The target was an HTH merR-type domain-containing protein from Acetobacteraceae.

Its sequence: MTNYPLTQLPRAVRRATGHDISYRRFWNAAVDGRIPAEQGRNGRWTWDSDQLPAILEAMGLASAKPSAAVMAA

The starting antibody Fv, with heavy and light chains each numbered sequentially: VH: QVHLEESGGGLVKPGGSLRLSCVASGFTFDSYYMSWIRQAPGKGLEWLSYIFASGSFISNADSMKGRFTISRDNARSSLYLQVHSLRVEDTAVYYCARIPSGEEPRSPYFDHWGQGTLVTVSS VL: QSALTQPPSASGTPGQRVTISCSGSSSNVDITYVHWYQQLPGTAPKLLIYSNDERPSGVPDRFSGSRSGTSASLAISGLRSEDEADYYCAALDRGKFQMVFGTGTKVTVL

Co-folded model of the target and the binder:
């Protein structure tokens, strides 16, 4: 379980899915309460790397393909 | 017609356990987030937990303290709440509710509710 | 644990306008979107207003919602005897990613 600044989420999503999604879309989702992100006392948003699959689901990006072995099983 | 039917409530002694169920019909269950809410007699609504459509994320109220576990079985269109170590203050009507999902909804809300199932915790 | 603050009661005579306020209990929690639920005596709650001011199908237009700054408001115009119920606001606590309900308001029609 590792928390990251929201500014790193576009890069993480690109690595997982190949989608280039703007930081503004993730920020809007965080502000709207659509993704499991937390706002600290300093006003900055963070997300937990273990929650990336949930973030992808909430953003409608859960098209990241499982490995071929998982699909075959 | 969206319908949610809770069951599994009843009288239980302190320290006991129950499994509450909610069976959904009239909509594509695996496209919706689901939630449990309770209401003690004469009191207000208390949110307990919700679960994403695939089960990929669960949010819990602090009051659950690991004693309650939400789960879903999309193949059976069913939502569950496993309740352990019950206390008298857990006496309440427990409601199942549906949350629209996707990018359009802003902030989660409960668009349909079941009728509730009563859990009474008494010696 | 956290709750949104509502007045415990409100009342009016038939035809009057009644308003119910809803405000955050924590200075660090912004209420961006507020939802409202009606609970008639002996029944389950039902959605009345979502996302501050959106009215689901079947809800009369005499029910309206608004948000200004750190508080939200539900208005019932043309008050009727069937509006006698408990009303709850709800929002997401963004600092905890948890849902919270308001304390509830009993509306009485005199």
């Amino acid at each position: 379980m590792t928390n990251y600044p929201l500014t790193q989420l576009p890069r993480a999503v690109r690595r997982a899915t190949g989608h280039d999604i703007s930081y503004r879309r993730f920020w809007n989702a965080a502000v709207d309460g659509r993704i499991p992100a937390e706002q600290g006392r300093n006003g900055r948003w963070t997300w937990d790397s273990d929650q990336l699959p949930a973030i992808l689901e909430a953003m409608g990006l859960a098209s990241a393909k499982p490995s071929a072995a998982v699909m075959a099983a | 017609q969206v319908h949610l039917e809770e069951s599994g409530g009843g009288l239980v002694k302190p320290g006991g356990s129950l499994r509450l169920s909610c069976v959904a019909s009239g909509f594509t269950f695996d496209s919706y987030y689901m939630s449990w809410i309770r209401q003690a007699p004469g009191k207000g609504l208390e949110w307990l937990s919700y679960i994403f459509a695939s089960g990929s994320f669960i949010s819990n109220a602090d009051s659950m303290k690991g004693r309650f576990t939400i789960s879903r079985d999309n193949a059976r269109s069913s939502l569950y709440l496993q309740v352990h170590s019950l206390r008298v203050e857990d006496t309440a009507v427990y409601y199942c509710a549906r949350i629209p999902s996707g990018e359009e909804p802003r902030s989660p809300y409960f668009d349909h509710w079941g009728q509730g199932t009563l859990v009474t915790v008494s010696s | 644990q956290s709750a949104l603050t509502q007045p415990p009661s409100a009342s009016g005579t038939p035809g009057q306008r009644v308003t119910i306020s809803c405000s955050g209990s924590s200075s660090n929690v912004d209420i961006t979107y507020v939802h409202w639920y009606q609970q008639l005596p002996g029944t389950a709650p039902k959605l009345l207003i979502y996302s501050n001011d959106e009215r689901p199908s079947g809800v009369p237009d005499r029910f309206s919602g608004s948000r200004s700054g750190t508080s939200a408001s539900l208005a019932i115009s043309g008050l009727r005897s069937e509006d006698e119920a408990d009303y709850y606001c709800a929002a997401l606590d963004r600092g905890k990613f948890q849902m919270v309900f308001g304390t509830g308001t009993k509306v009485t029609v005199l």

Every structure and every change in binding here was predicted by computer, and none was measured in the lab.

In the first trial, there was reason to expect that heavy E103->P left binding about level with the starting design, our initial reference. This CDR-H3 glutamate had formed a salt bridge with target R25, whereas proline only grazed target R34 and A58. The salt bridge therefore looked dispensable, but the reference stayed as it was.

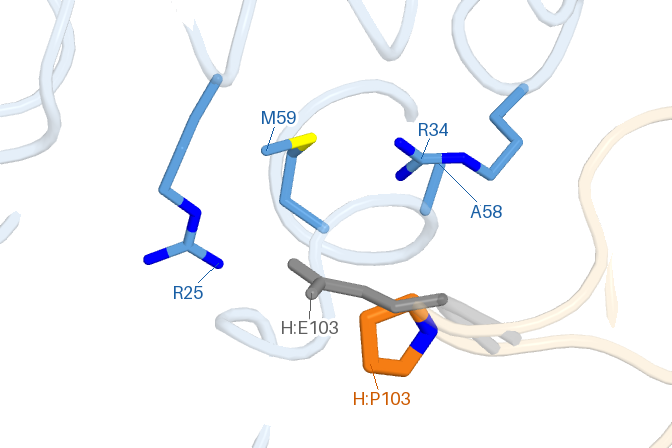
Heavy E103->P, with the old side chain in gray, the new one in orange, and target R25, R34, A58 and M59 in blue. Here and below, any dashes link polar atoms that lie close in one sampled model; a bond that most other predictions lack is treated as absent in the text.

Trial 2 assessed heavy Y33->L, S56->L and G102->W with light F97->M, and the binder was predicted to fall far short of the reference. Heavy S56 had hydrogen-bonded to target E57, which a leucine side chain cannot do, and light F97, in CDR-L3, had rested against target G33, I35 and P36. The other two positions had made only glancing contact. The variant could not be placed reliably, so the cause remained open.

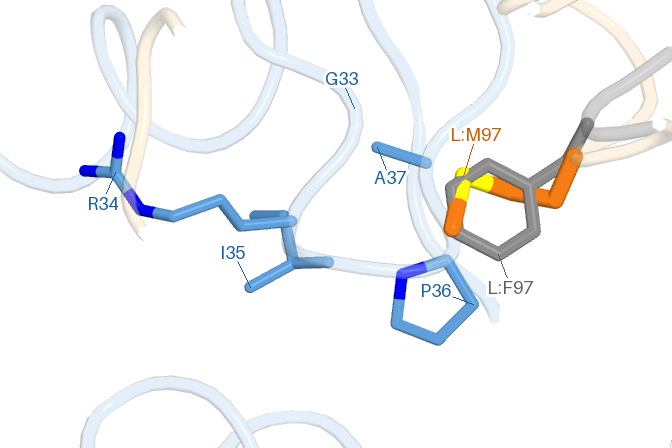
Light F97->M, laid onto the earlier pose, with target G33, I35 and P36.

In trial 3, heavy F52->R, E103->D and R106->H with light F97->D amounted to a large predicted loss for binding. Heavy F52, in CDR-H2, had lain against target A54, E57 and A58. Both phenylalanines became charged residues, which plausibly suited their largely nonpolar contacts poorly, although no trustworthy structure emerged to show it.

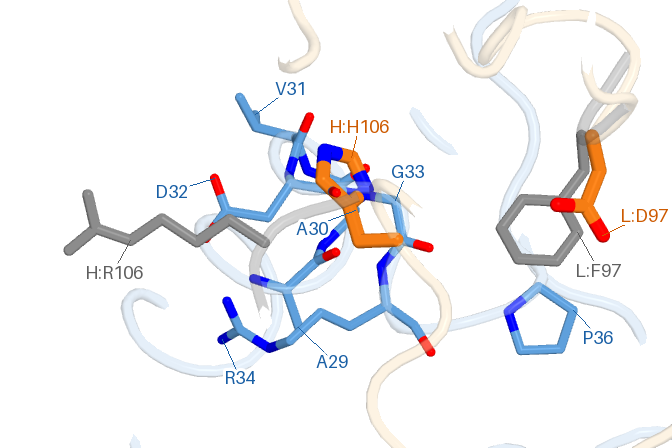
Heavy R106->H and light F97->D, laid onto the earlier pose, with target D32, G33, R34 and P36.

The sequence in trial 4, containing heavy R106->D with light L92->M and F97->D, was modelled as binding far more loosely. Heavy R106 had brushed target D32, so an aspartate there might have been repelled, and the light F97 ring was gone again. With the binding geometry uncertain, no single mutation could take the blame.

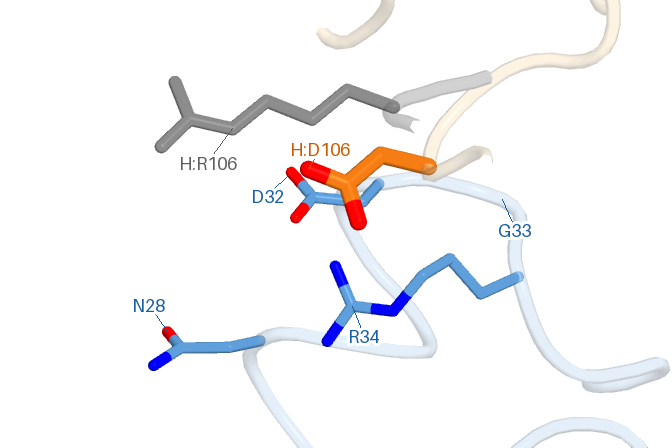
Heavy R106->D, laid onto the earlier pose, with target N28, D32, G33 and R34.

For trial 5 the mutation was light L92->Y, and the prediction was weakened binding. This CDR-L3 leucine had sat against target G33. Glycine lets a partner come close to the backbone, so perhaps there was no room for tyrosine, but the variant's placement was too doubtful to tell.

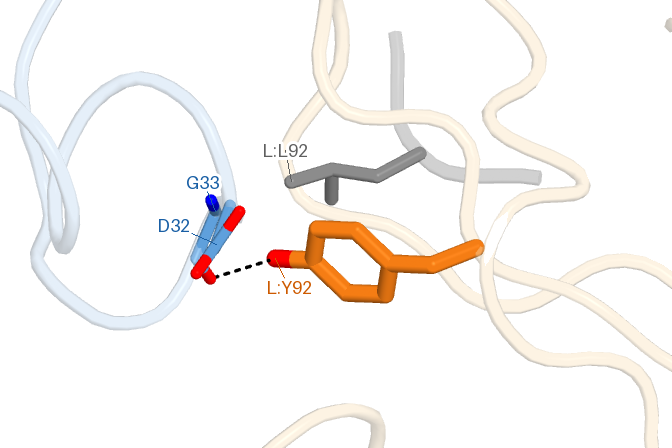
Light L92->Y beside target D32 and G33.

In trial 6, light T32->I could be expected to make binding neither stronger nor weaker. Neither residue at this CDR-L1 position kept a steady contact with the target, so the added nonpolar surface presumably went unused.

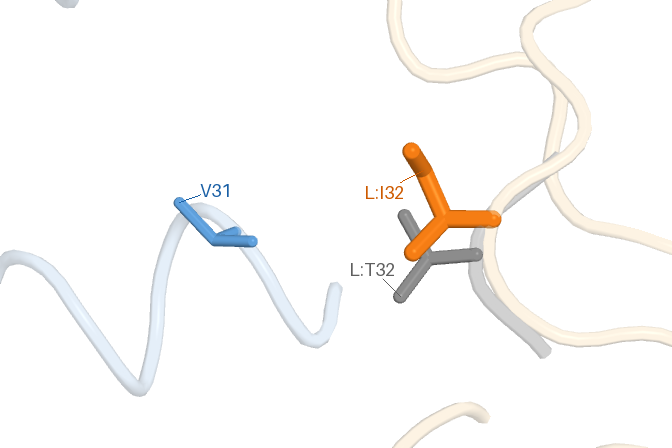
Light T32->I with target V31.

Trial 7 assessed heavy E103->G and P108->H with light R94->S and F97->W, and the binder underperformed the reference in the prediction. Light R94 had leaned on target V31 and W45, a reach that serine would struggle to match. Tryptophan kept light position 97 aromatic but enlarged it. There was no dependable structure, and the effects could not be separated.

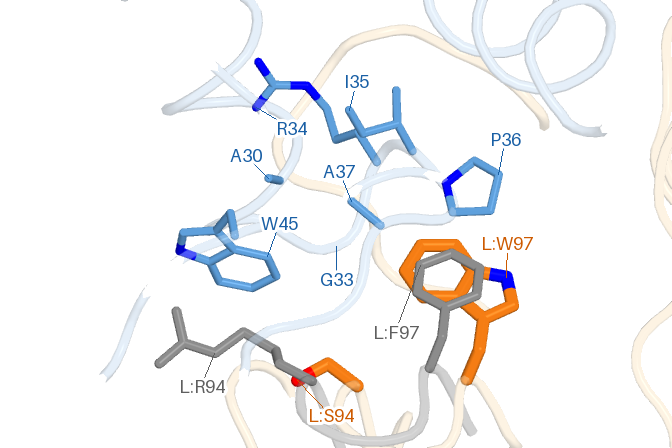
Light F97->W and R94->S with target G33, I35, P36 and W45.

In trial 8, heavy E103->K was computed to be roughly neutral for binding. The salt bridge to target R25 disappeared, and lysine found no lasting partner. Even reversing the charge was tolerated, another sign that this bridge contributed little.

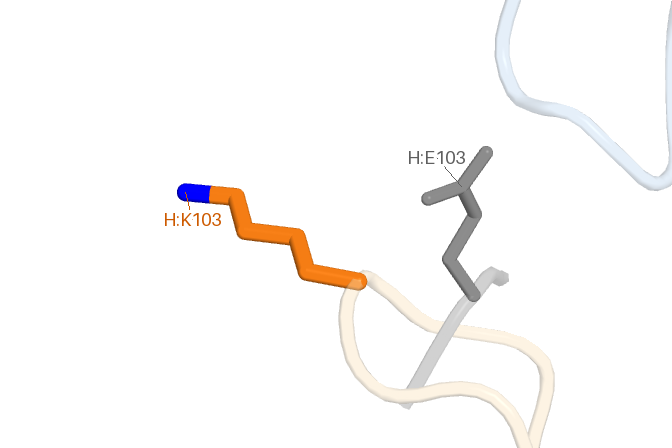
Heavy E103->K, with the old binder laid onto the new pose and no target residue near enough to draw.

The sequence in trial 9, containing heavy A53->H and S54->H with light R94->V, was predicted to bind much more loosely. Both heavy residues had hydrogen-bonded to target E57 through their backbones, and the serine through its side chain too. Bulky histidines may have disrupted that arrangement, while valine may have fallen short of target W45. The modelled complex was too uncertain to check either idea.

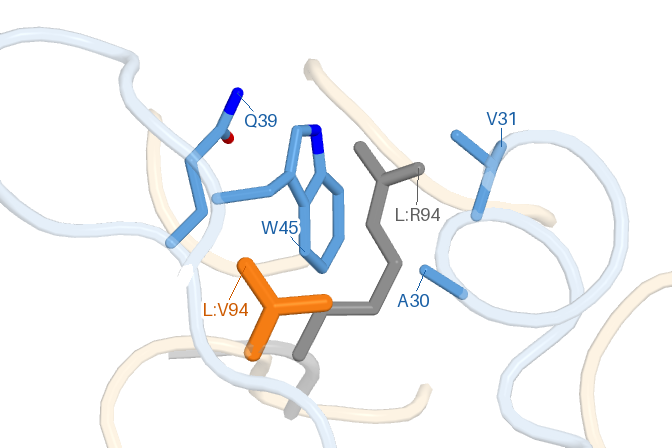
Light R94->V with target A30, V31, Q39 and W45.

For trial 10 the mutations were heavy F57->L, G102->Y and S107->V with light F97->I, and predicted binding was greatly weakened. Heavy F57 had covered target P36, Q51 and A54, and heavy S107 had shared a backbone hydrogen bond with target D32. Replacing flat rings with branched side chains may have spoiled the packing, though no reliable arrangement was found.

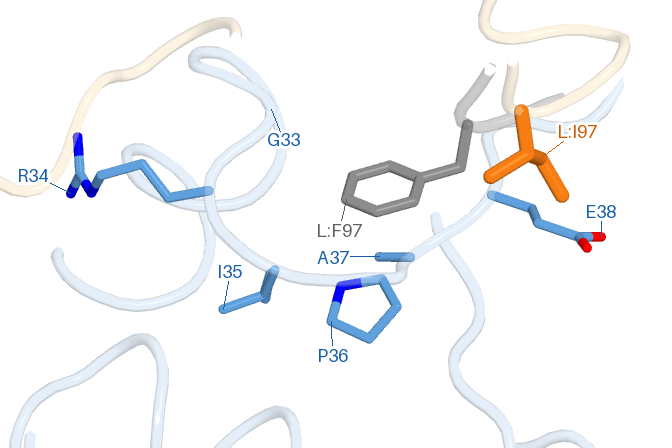
Light F97->I, laid onto the earlier pose, with target G33, I35 and P36.

In trial 11, there was reason to expect that heavy E103->P, P105->T and P108->N made binding stronger. Within CDR-H3, P103 gave up the salt bridge and skimmed target R34, A58, M59 and G60. Heavy T105 made a backbone hydrogen bond to target R34, which proline had only brushed, while heavy N108 kept a faint contact with target G33. Heavy E103->P alone had been neutral, so the gain apparently needed at least one of its companions. This design became the reference.

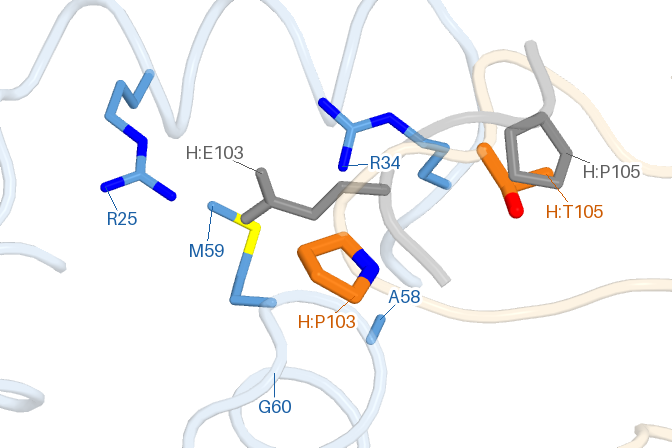
Heavy E103->P and P105->T with target R25, R34, A58, M59 and G60.

Trial 12 assessed heavy R106->P, and the binder was predicted to outperform that new reference. There the arginine had formed a salt bridge with target D32. Proline made no persistent contact, but heavy F52 gained packing against target P36. One reading is that proline, by restricting the backbone, helped CDR-H3 settle favorably. The mutation was carried forward.

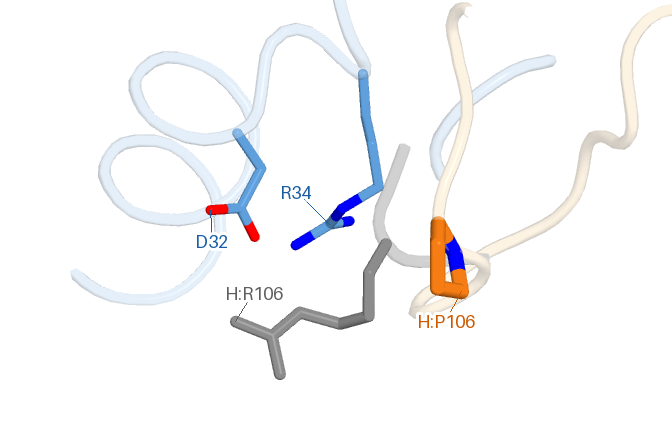
Heavy R106->P with target D32 and R34.

In trial 13, light Y33->H was about neutral for predicted binding. The CDR-L1 tyrosine had pressed against target D32 and hydrogen-bonded to it, whereas histidine merely grazed target V31 and D32. Light N28 gained a hydrogen bond to the backbone of target Q39, possibly compensating. The reference did not change.

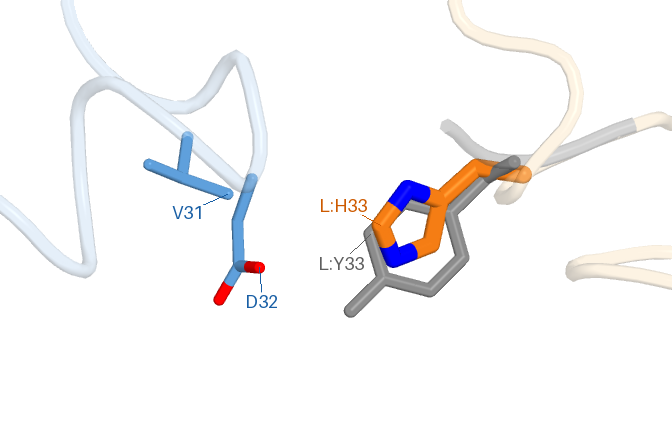
Light Y33->H with target V31 and D32.

The sequence in trial 14, containing light S27->P, D30->A, Y33->H and M99->L, was modelled as binding more tightly. Light positions 27 and 99 had no steady target contact before or after, light position 30 still brushed target Q39, and histidine again gave up the hydrogen bond to target D32. The contacts did not explain the gain. All four mutations entered the reference.

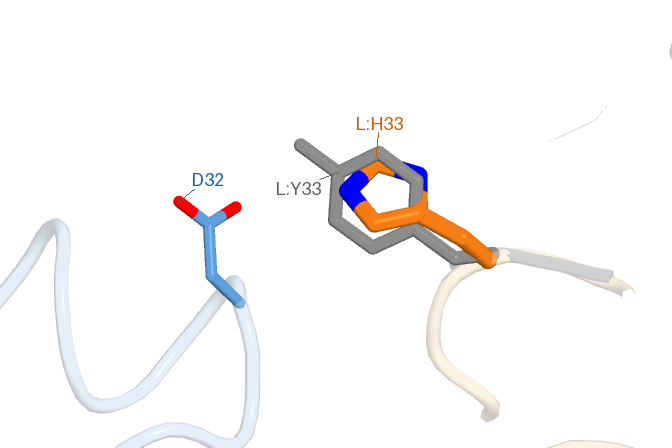
Light Y33->H with target D32.

For trial 15 the mutations were heavy D30->S and P103->E with light H33->Y, and the prediction was weaker binding than the reference. Heavy P103 had by now packed against target M59 and G60; glutamate kept the M59 contact and added a backbone hydrogen bond to target R34. Light Y33 regained its hold on target D32, light N28 bonded to the target Q39 backbone, and heavy position 30 stayed out of contact. Added hydrogen bonds thus guaranteed nothing. Proline may have mattered more in the remodelled loop, but this trial did not isolate it.

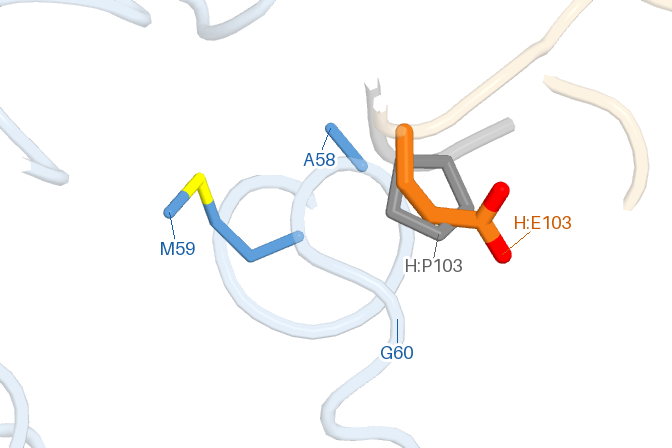
Heavy P103->E with target A58, M59 and G60.

The best design overall was therefore that of trial 14, predicted to bind far better than the start. It carried heavy E103->P, P105->T, R106->P and P108->N with light S27->P, D30->A, Y33->H and M99->L.

Its sequence: VH: QVHLEESGGGLVKPGGSLRLSCVASGFTFDSYYMSWIRQAPGKGLEWLSYIFASGSFISNADSMKGRFTISRDNARSSLYLQVHSLRVEDTAVYYCARIPSGPETPSNYFDHWGQGTLVTVSS VL: QSALTQPPSASGTPGQRVTISCSGSSPNVAITHVHWYQQLPGTAPKLLIYSNDERPSGVPDRFSGSRSGTSASLAISGLRSEDEADYYCAALDRGKFQLVFGTGTKVTVL

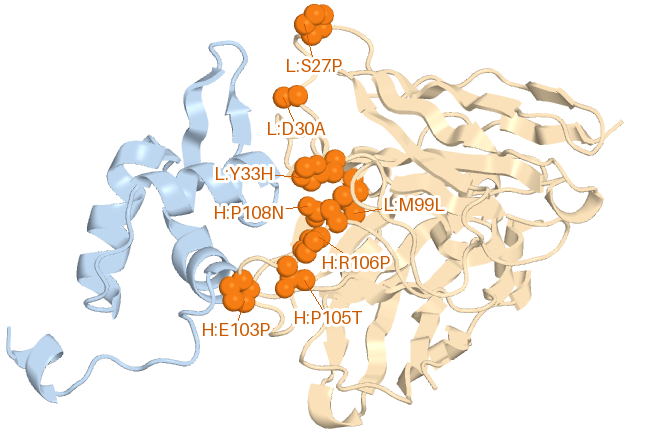
The whole final complex, with the target in pale blue, the binder in pale orange, and side chains that differ from the start as orange spheres.

So what did this target want? The predictions favored phenylalanines at heavy 52, heavy 57 and light 97, gathered around target P36, and small residues at heavy 53, 54 and 56, offering backbone and serine hydrogen bonds to target E57. They also favored the long light R94, lying against target V31 and W45. Every variant that altered these positions fared worse, though always with several mutations at once.

In CDR-H3, the predictions favored prolines at heavy 103 and 106, threonine at 105 and asparagine at 108, which ended up hydrogen-bonded to the backbone of target G33. The salt bridges to target R25 and D32 appeared expendable. The things to avoid were tyrosine at light 92 and, more tentatively, charge in place of the aromatic rings or bulk around target E57.